The target is a glutaredoxin domain-containing protein from candidate division MSBL1, or possibly one domain of it. The binder is a helical minibinder of 90 residues.

Target sequence: MHIQVFVEMPPDPCPACGETVELARKLRRNYTVDLIDVNLQRFNRDARAWDDATGGHVPAIRLIRKNGIEWIRGKSEVLRFKEKMEGRS

Starting binder: MRLSERDFRAIAAIKDEYFAYNWGNLDVPIEERVLRRLERLVERALGEVDEDGRAFLRELLGAFRRGDRREIERLFARAHREYKAFERRR

This is the structural model for those sequences.
């Protein structure tokens, strides 16, 4: 599974983005995780996909699996995903 | 200084790696292993950028070598401001 994490980083971070980056760092132990600062990468192909899929919502996570793509949008969904992934250990 | 799209792409990759490990209190030192990795990323990026991007990356490399967390984040804030200006021109 390839994971892409979309956040707003300092100087203008989103309220839940620090916690989401911490999750991304932990997930890198077991998965390929891209961390993407949407404040600096509007022309990036992945940032355009994020904007199209979420309407520019942060934090967001794109899960890339063999058979499809899943989007996790916003703080509540990210928290539920974090709990699911921690339960797998 | 006028950073190009190529420059911003290189800077963004380094910023993403920096903040993966260094979010929060500026008084917390950066781990030596993380600094060495960031230095290698900057050194590789020097071959991928334009003249103004190289000047920016040399400043950033110096800050990484000193472990100067406040200067690193000041430089990324500058890149953020330059990026906003770049977007307005496009």
């Amino acid at each position: 599974m390839h994971i892409q994490v979309f956040v707003e980083m300092p100087p203008d971070p989103c309220p839940a983005c620090g916690e989401t980056v911490e999750l991304a760092r932990k997930l890198r132990r077991n998965y390929t995780v891209d961390l993407i600062d949407v404040n600096l990468q509007r022309f990036n192909r992945d940032a355009r996909a994020w904007d199209d899929a979420t309407g520019g919502h942060v934090p967001a996570i794109r899960l890339i699996r063999k058979n499809g793509i899943e989007w996790i949008r916003g703080k509540s969904e990210v928290l539920r995903f974090k709990e699911k992934m921690e339960g797998r250990s | 200084m006028r950073l190009s799209e190529r420059d911003f792409r290189a800077i963004a990759a380094i910023k993403d790696e920096y903040f993966a490990y260094n979010w929060g209190n500026l008084d917390v030192p950066i781990e030596e292993r993380v600094l060495r990795r960031l230095e290698r990323l900057v050194e590789r990026a020097l071959g991928e950028v334009d003249e103004d991007g190289r000047a920016f990356l040399r400043e950033l490399l110096g800050a990484f070598r000193r472990g100067d967390r406040r200067e690193i984040e000041r430089l990324f804030a500058r890149a953020h401001r330059e990026y906003k200006a770049f977007e307005r021109r496009r």

The site on the target spans two loop stretches (E8 to P13 and N39 to N44), a helical face (C17 to R28) and a strand (V33 to D37). All structures here are computed, so every effect on binding is a prediction, not a measurement. Each mutant is compared with its parent, the best design so far.

## Mutant 1

Q: Binder A12 rests against target L40 and Q41, and binder E87 against target R42. What does A12V/E87D do?

A: The pair is predicted to be damaging. D87 forms a salt bridge with R42, but V12 loses Q41, and binder D16 loses its hydrogen bond to the target's D37 backbone. A branched side chain at 12 may crowd this patch.

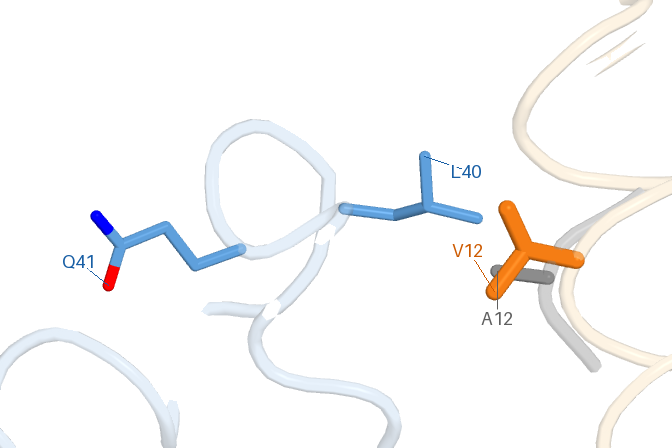
A12V beside L40 and Q41, with the old side chain gray, the new one orange and target residues blue. In every panel, a dashed line is a polar contact in that particular model; the discussion ignores those that don't recur across predictions.

## Mutant 2

Q: Binder D16 lies against target M9 and L35 and hydrogen-bonds to Q41 and the D37 backbone. How does A12N/D16N, which also replaces the alanine beside L40, fare?

A: It is predicted to be damaging. N12 keeps only L40, and N16 only M9. The lost hydrogen bonds are a likely cost, though either replacement could be responsible.

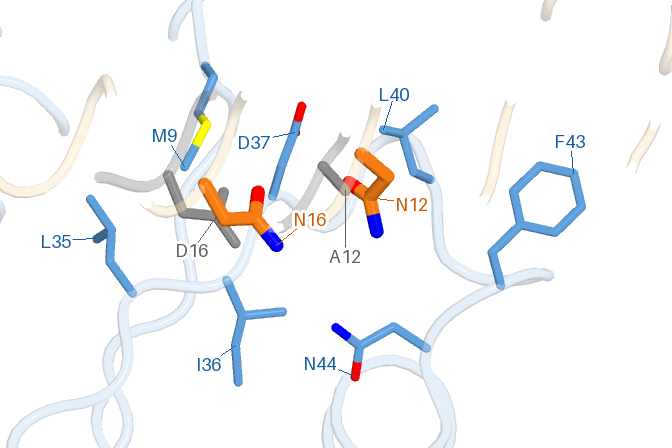
D16N and A12N with target M9, L35, D37 and L40.

## Mutant 3

Q: Binder F8 grazes target L40, and binder K84 forms a salt bridge with target D12. What follows from F8R/K84R?

A: The prediction is severely damaging. The binder cannot be placed reliably on the target, so there are no new contacts to interpret. Since R84 keeps its charge, the lost ring at 8 is the more natural suspect, but that is an inference.

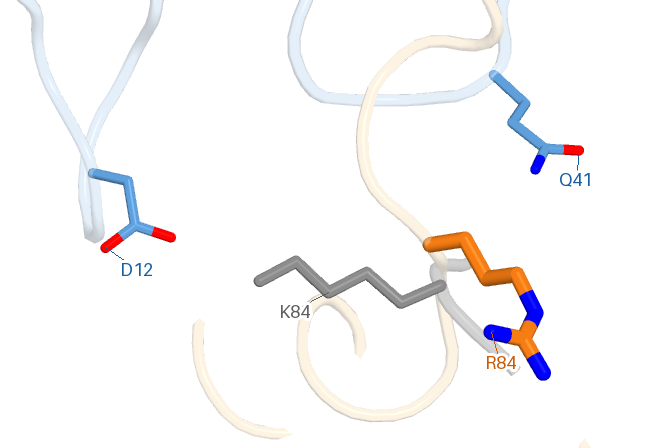
K84R near target D12 and Q41.

## Mutant 4

Q: Binder K15 touches target M9 and L40, hydrogen-bonds to the P10 backbone and pairs with D37. Binder A77 sits on target P11, and A79 skims L40. What about K15R/A77L/A79M?

A: This mutant is predicted to be damaging. L77 touches P11 and M79 packs against L40. R15 keeps the salt bridge but loses the P10 bond, and binder D16 loses its hydrogen bonds. The added bulk may disturb this polar network.

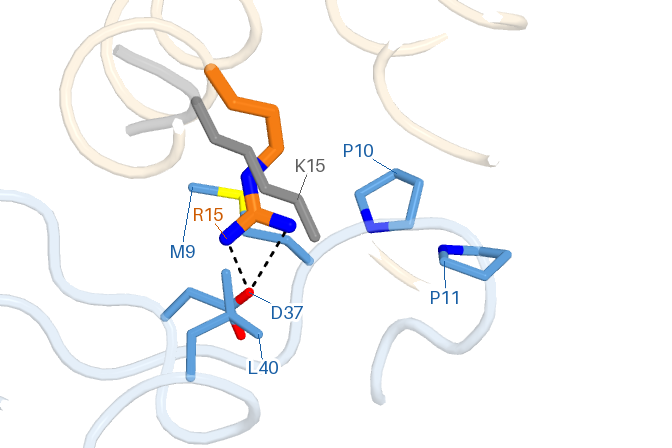
K15R among target M9, P10, D37 and L40.

## Mutant 5

Q: Binder D16 bonds to target D37 and Q41, A20 lies loosely by target V21, R25, R28 and L35, and F86 touches target F43. How does D16P/A20D/F86I compare?

A: It is predicted to be severely damaging. D20 bridges to R28 and makes a backbone hydrogen bond to R25, but binder E17 loses its own R28 bridge. I86 leaves F43, and P16 makes no hydrogen bonds. Proline may also distort the first helix.

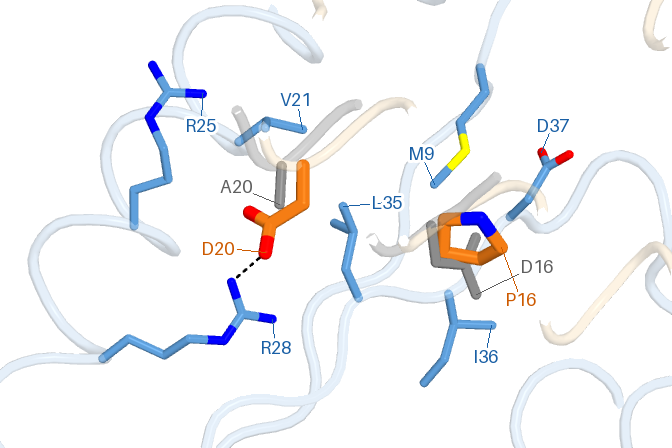
D16P and A20D facing target M9, R25, R28, L35 and D37.

## Mutant 6

Q: Binder E17 forms a salt bridge with target R28, while binder R90 brushes target F43. What is the effect of E17Q/R90N?

A: A damaging effect is predicted. Q17 only grazes R28, N90 has no lasting contact, and binder Y21 comes off target R25. Neutralizing the partner of R28 is the likeliest cause.

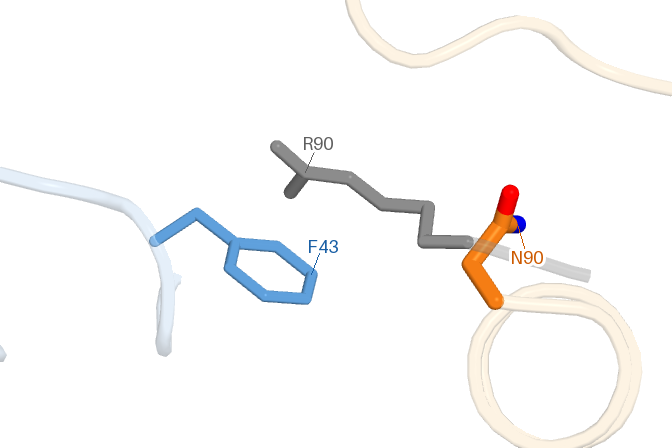
R90N near target F43.

## Mutant 7

Q: Binder F19 lies on target M9 and P10, A20 hardly reaches the target's helix and strand, and N25 has no regular partner. What does F19Y/A20F/N25D bring?

A: The combination is predicted to be advantageous and becomes the parent. Y19 keeps the old contacts, and D25 makes none. F20 packs against target A24, R25, R28 and L35, with a backbone hydrogen bond to R25. Its ring plausibly fills space that alanine leaves open, helped by the greasy stems of the arginines, although no replacement is tested alone.

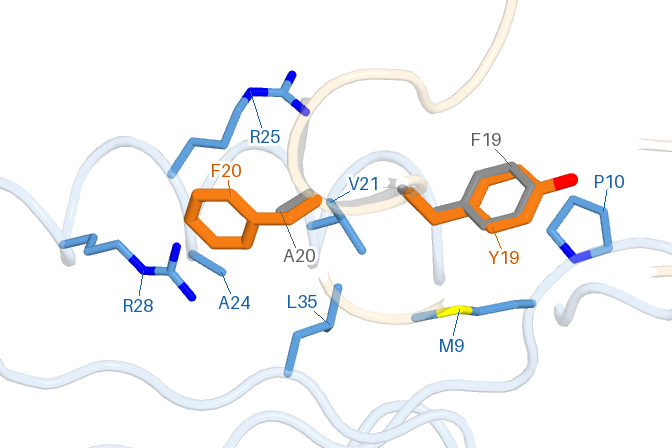
A20F and F19Y against target M9, P10, A24, R25, R28 and L35.

## Mutant 8

Q: Binder F8 and I11 only skim target L40, as E87 now does target R42. What happens with F8T/I11L/E87Q?

A: It is predicted to be severely damaging. T8 packs against L40 and F43, while L11 and Q87 lose touch with the target. These modest shifts do not explain the size of the effect. As in mutant 3, F8 is gone, so it may support the binder's own fold.

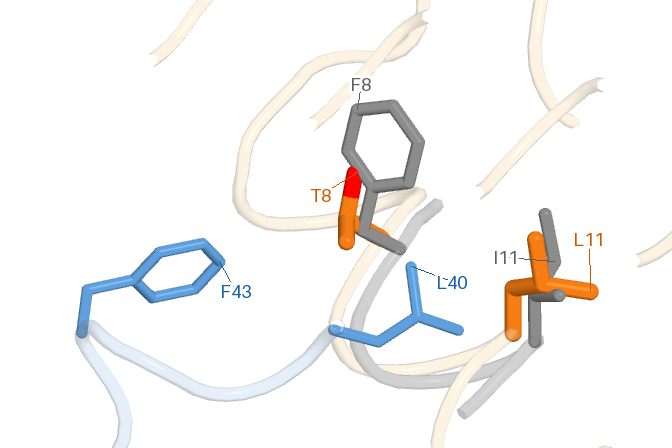
F8T and I11L near target L40 and F43.

## Mutant 9

Q: Binder K15 links target P10 and D37, F20 covers target A24, R25, R28 and L35, and A79 grazes target L40. How does K15Q/F20Y/A79K do?

A: The replacements are predicted to be damaging together. Y20 keeps the packing and adds a hydrogen bond to the L35 backbone, and K79 still grazes L40. Q15, however, loses both polar links, and binder A12 comes away from the target. Losing the lysine at 15 probably outweighs the new bond.

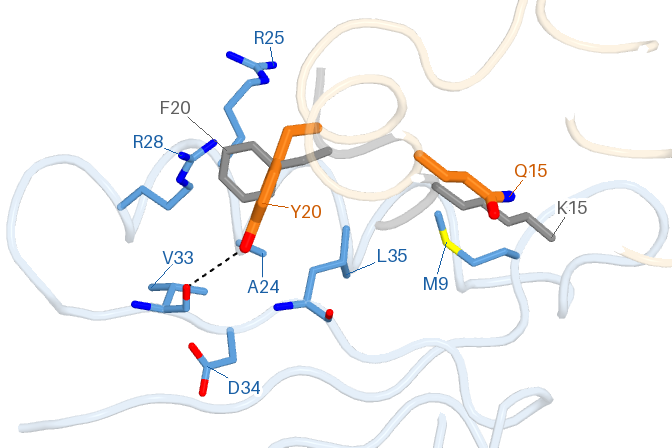
F20Y and K15Q with target M9, A24, R25, R28 and L35.

## Mutant 10

Q: Binder H80 touches target P11 and N39 and hydrogen-bonds to D12, while binder E87 brushes target R42. Where does H80R/E87Y stand?

A: It is predicted to be tolerated, about level with the parent, which stays. R80 forms a salt bridge with D12 and hydrogen bonds with N39, and Y87 lies on R42 and F43. Binder E5 loses F43. The added contacts bring no clear gain, perhaps because exposed polar groups are already well served by water.

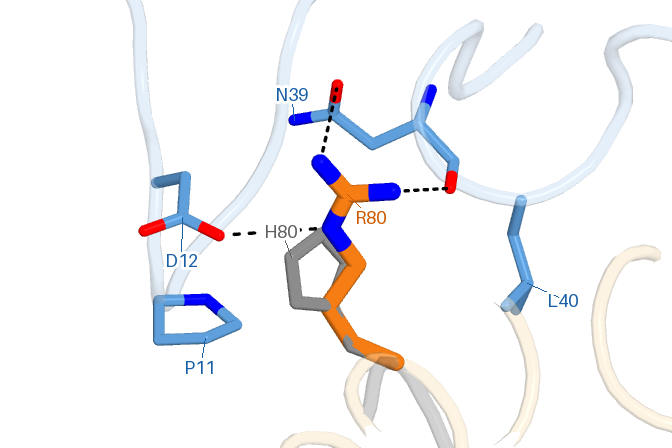
H80R among target P11, D12, N39 and L40.

## Mutant 11

Q: Binder K15 pairs with target D37 and bonds to the P10 backbone, whereas binder E59 has no lasting target contact. What comes of K15I/E59R?

A: The result is predicted to be severely damaging. I15 makes only glancing contacts, and R59 none. Binder H80 shifts from target P11 and D12 to D37, and binder D16 now sits close to the like-charged D37. Lysine probably offsets the charge between these acids, which isoleucine cannot do.

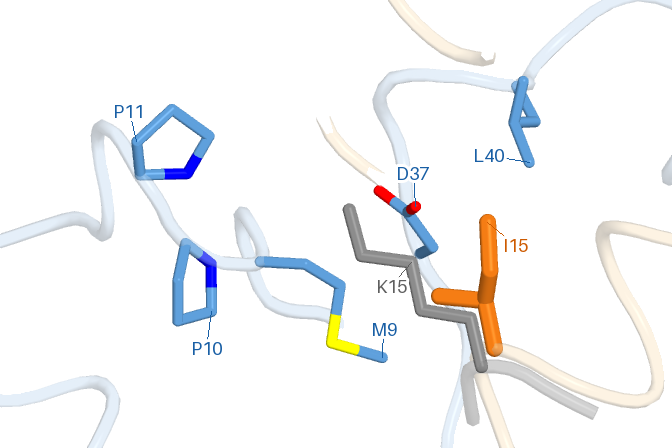
K15I beside target M9, P10, D37 and L40.

## Mutant 12

Q: Binder D16 touches target M9, L35 and I36 and bonds to D37 and Q41. Binder Y83 lies on target N39, L40, R42 and F43 and bonds to the R42 backbone. What does D16E/Y83V do?

A: This pair is predicted to be advantageous and is carried forward. E16 keeps the hydrogen bonds and extends its packing to D37 and Q41. V83 gives up N39 and the backbone bond, but binder A79 now packs against L40 and E87 bridges to R42. The longer acid may reach the strand more easily, or the smaller valine may let the fourth helix settle closer.

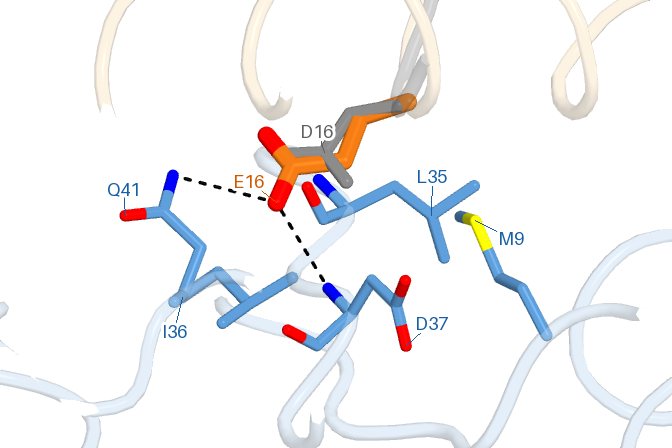
D16E against target M9, L35, I36, D37 and Q41.

## Mutant 13

Q: Binder E5 rests on target F43, and binder E73 has no regular partner on the target. How does E5K/E73Y fare?

A: It is predicted to be advantageous, and it becomes the parent. K5 still touches F43, while Y73 gains target P10 and P11. Aromatic rings stack well on proline, making Y73 a plausible source of the gain, though the charge change may also contribute.

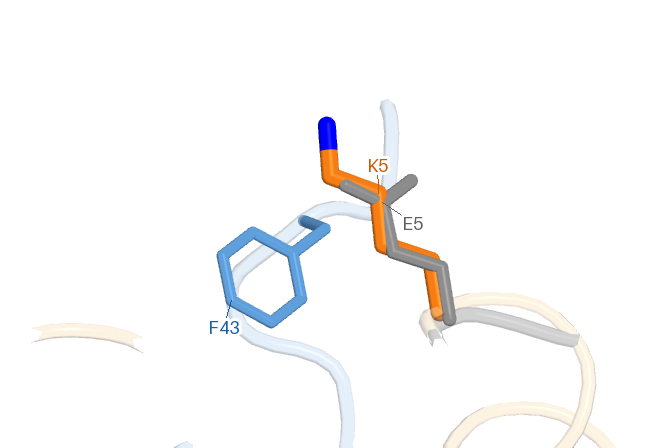
E5K beside target F43.

## Mutant 14

Q: Binder F20 lies across target A24, R25, R28 and L35, and binder Y21 just reaches target R28. What about F20L/Y21H?

A: The mutant is predicted to be damaging. L20 touches the same residues but loses the backbone hydrogen bond to R25, which H21 merely grazes. A flat ring at 20 may fit this surface better than leucine does.

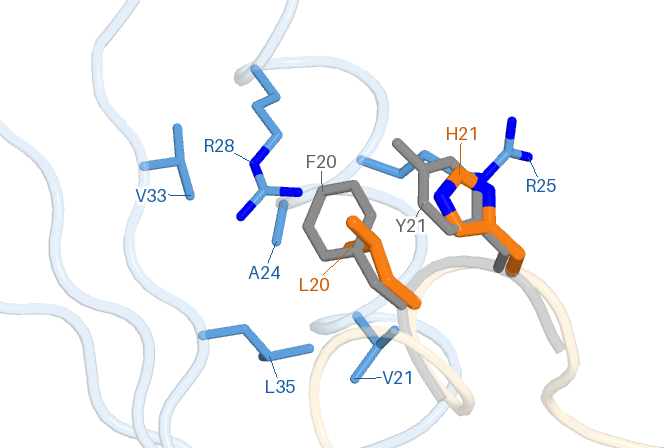
F20L and Y21H near target A24, R25, R28 and L35.

## Mutant 15

Q: Binder Y19 covers target M9 and P10, and binder A77 sits on target P11. What is expected of Y19G/A77G?

A: The prediction is severely damaging. Both glycines make only faint contact, binder E16 stops packing against M9 and D37, and Y73 leaves P10. Glycine strips away nonpolar surface here and probably loosens both helices.

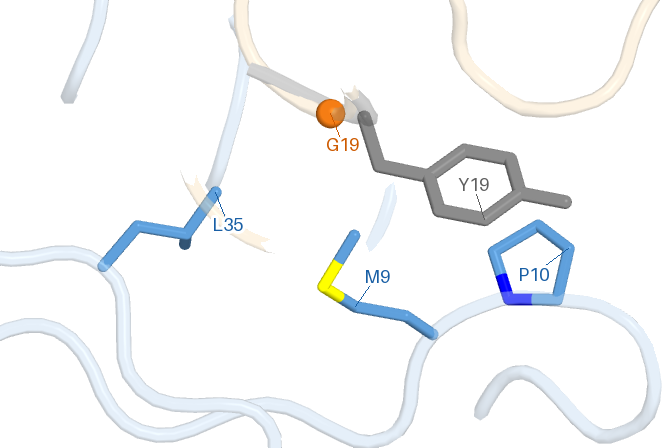
Y19G by target M9, P10 and L35.

## Mutant 16

Q: Binder E17 pairs with target R28, and Y19 lies over target M9 and P10. How does E17D/Y19V compare?

A: It is predicted to be severely damaging. D17 keeps the charge but loses R28, apparently being too short. V19 touches M9 and L35 but misses P10, and binder H80 comes off P11. Both positions seem to need reach, though their effects cannot be separated.

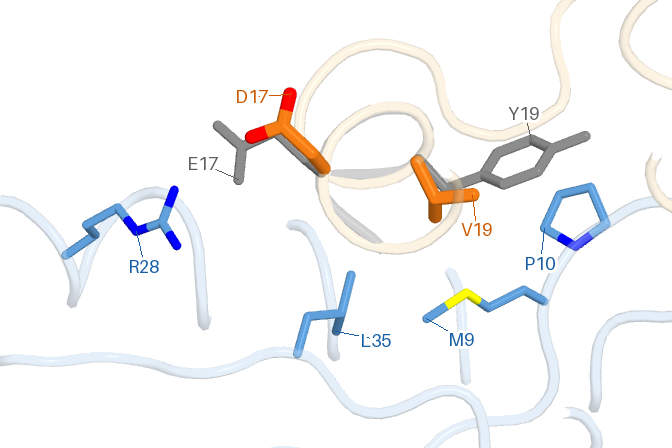
Y19V and E17D with target M9, P10, R28 and L35.

## The final design

Mutant 13 is the best overall, carrying E5K/D16E/F19Y/A20F/N25D/E73Y/Y83V. It is predicted to be strongly advantageous relative to the start, and its interface is modelled with confidence.

Final binder: MRLSKRDFRAIAAIKEEYYFYNWGDLDVPIEERVLRRLERLVERALGEVDEDGRAFLRELLGAFRRGDRREIYRLFARAHREVKAFERRR

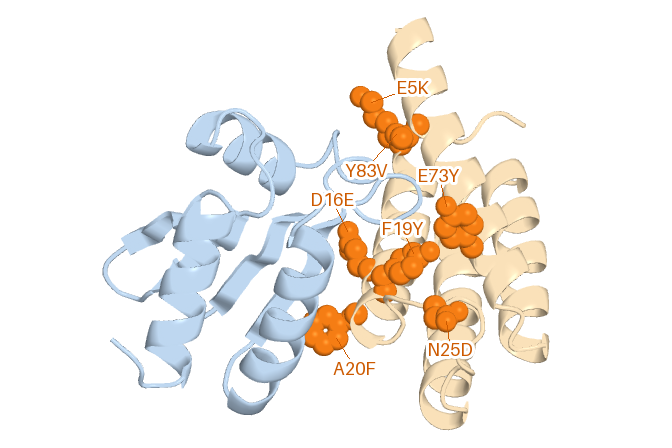
The final complex, with the target pale blue, the binder pale orange and side chains that differ from the start as orange spheres.

## What this target wants

The predictions favor aromatic cover for the target's M9, P10 and P11, supplied by binder Y19, Y73 and W23. The last is never varied and also reaches target P13, C17, G18 and V21. Another ring, at binder position 20, suits the surface between target R25, R28 and L35.

The favored polar residues are lysine at binder 15 for target D37 and the P10 backbone, glutamate at 16 for Q41 and the D37 backbone, and glutamate at 17 for R28. Histidine or arginine at 80 can serve target D12. Small side chains suit binder 12 and 77, while V83, F86 and E87 cover the target's loop from L40 to F43.

Since replacements always come in groups, the cautions are inferences. The predictions disfavor replacing binder F8 or K15, enlarging A12, shortening or neutralizing E17, removing the rings at 19 and 20, and putting proline or glycine into the contact helices.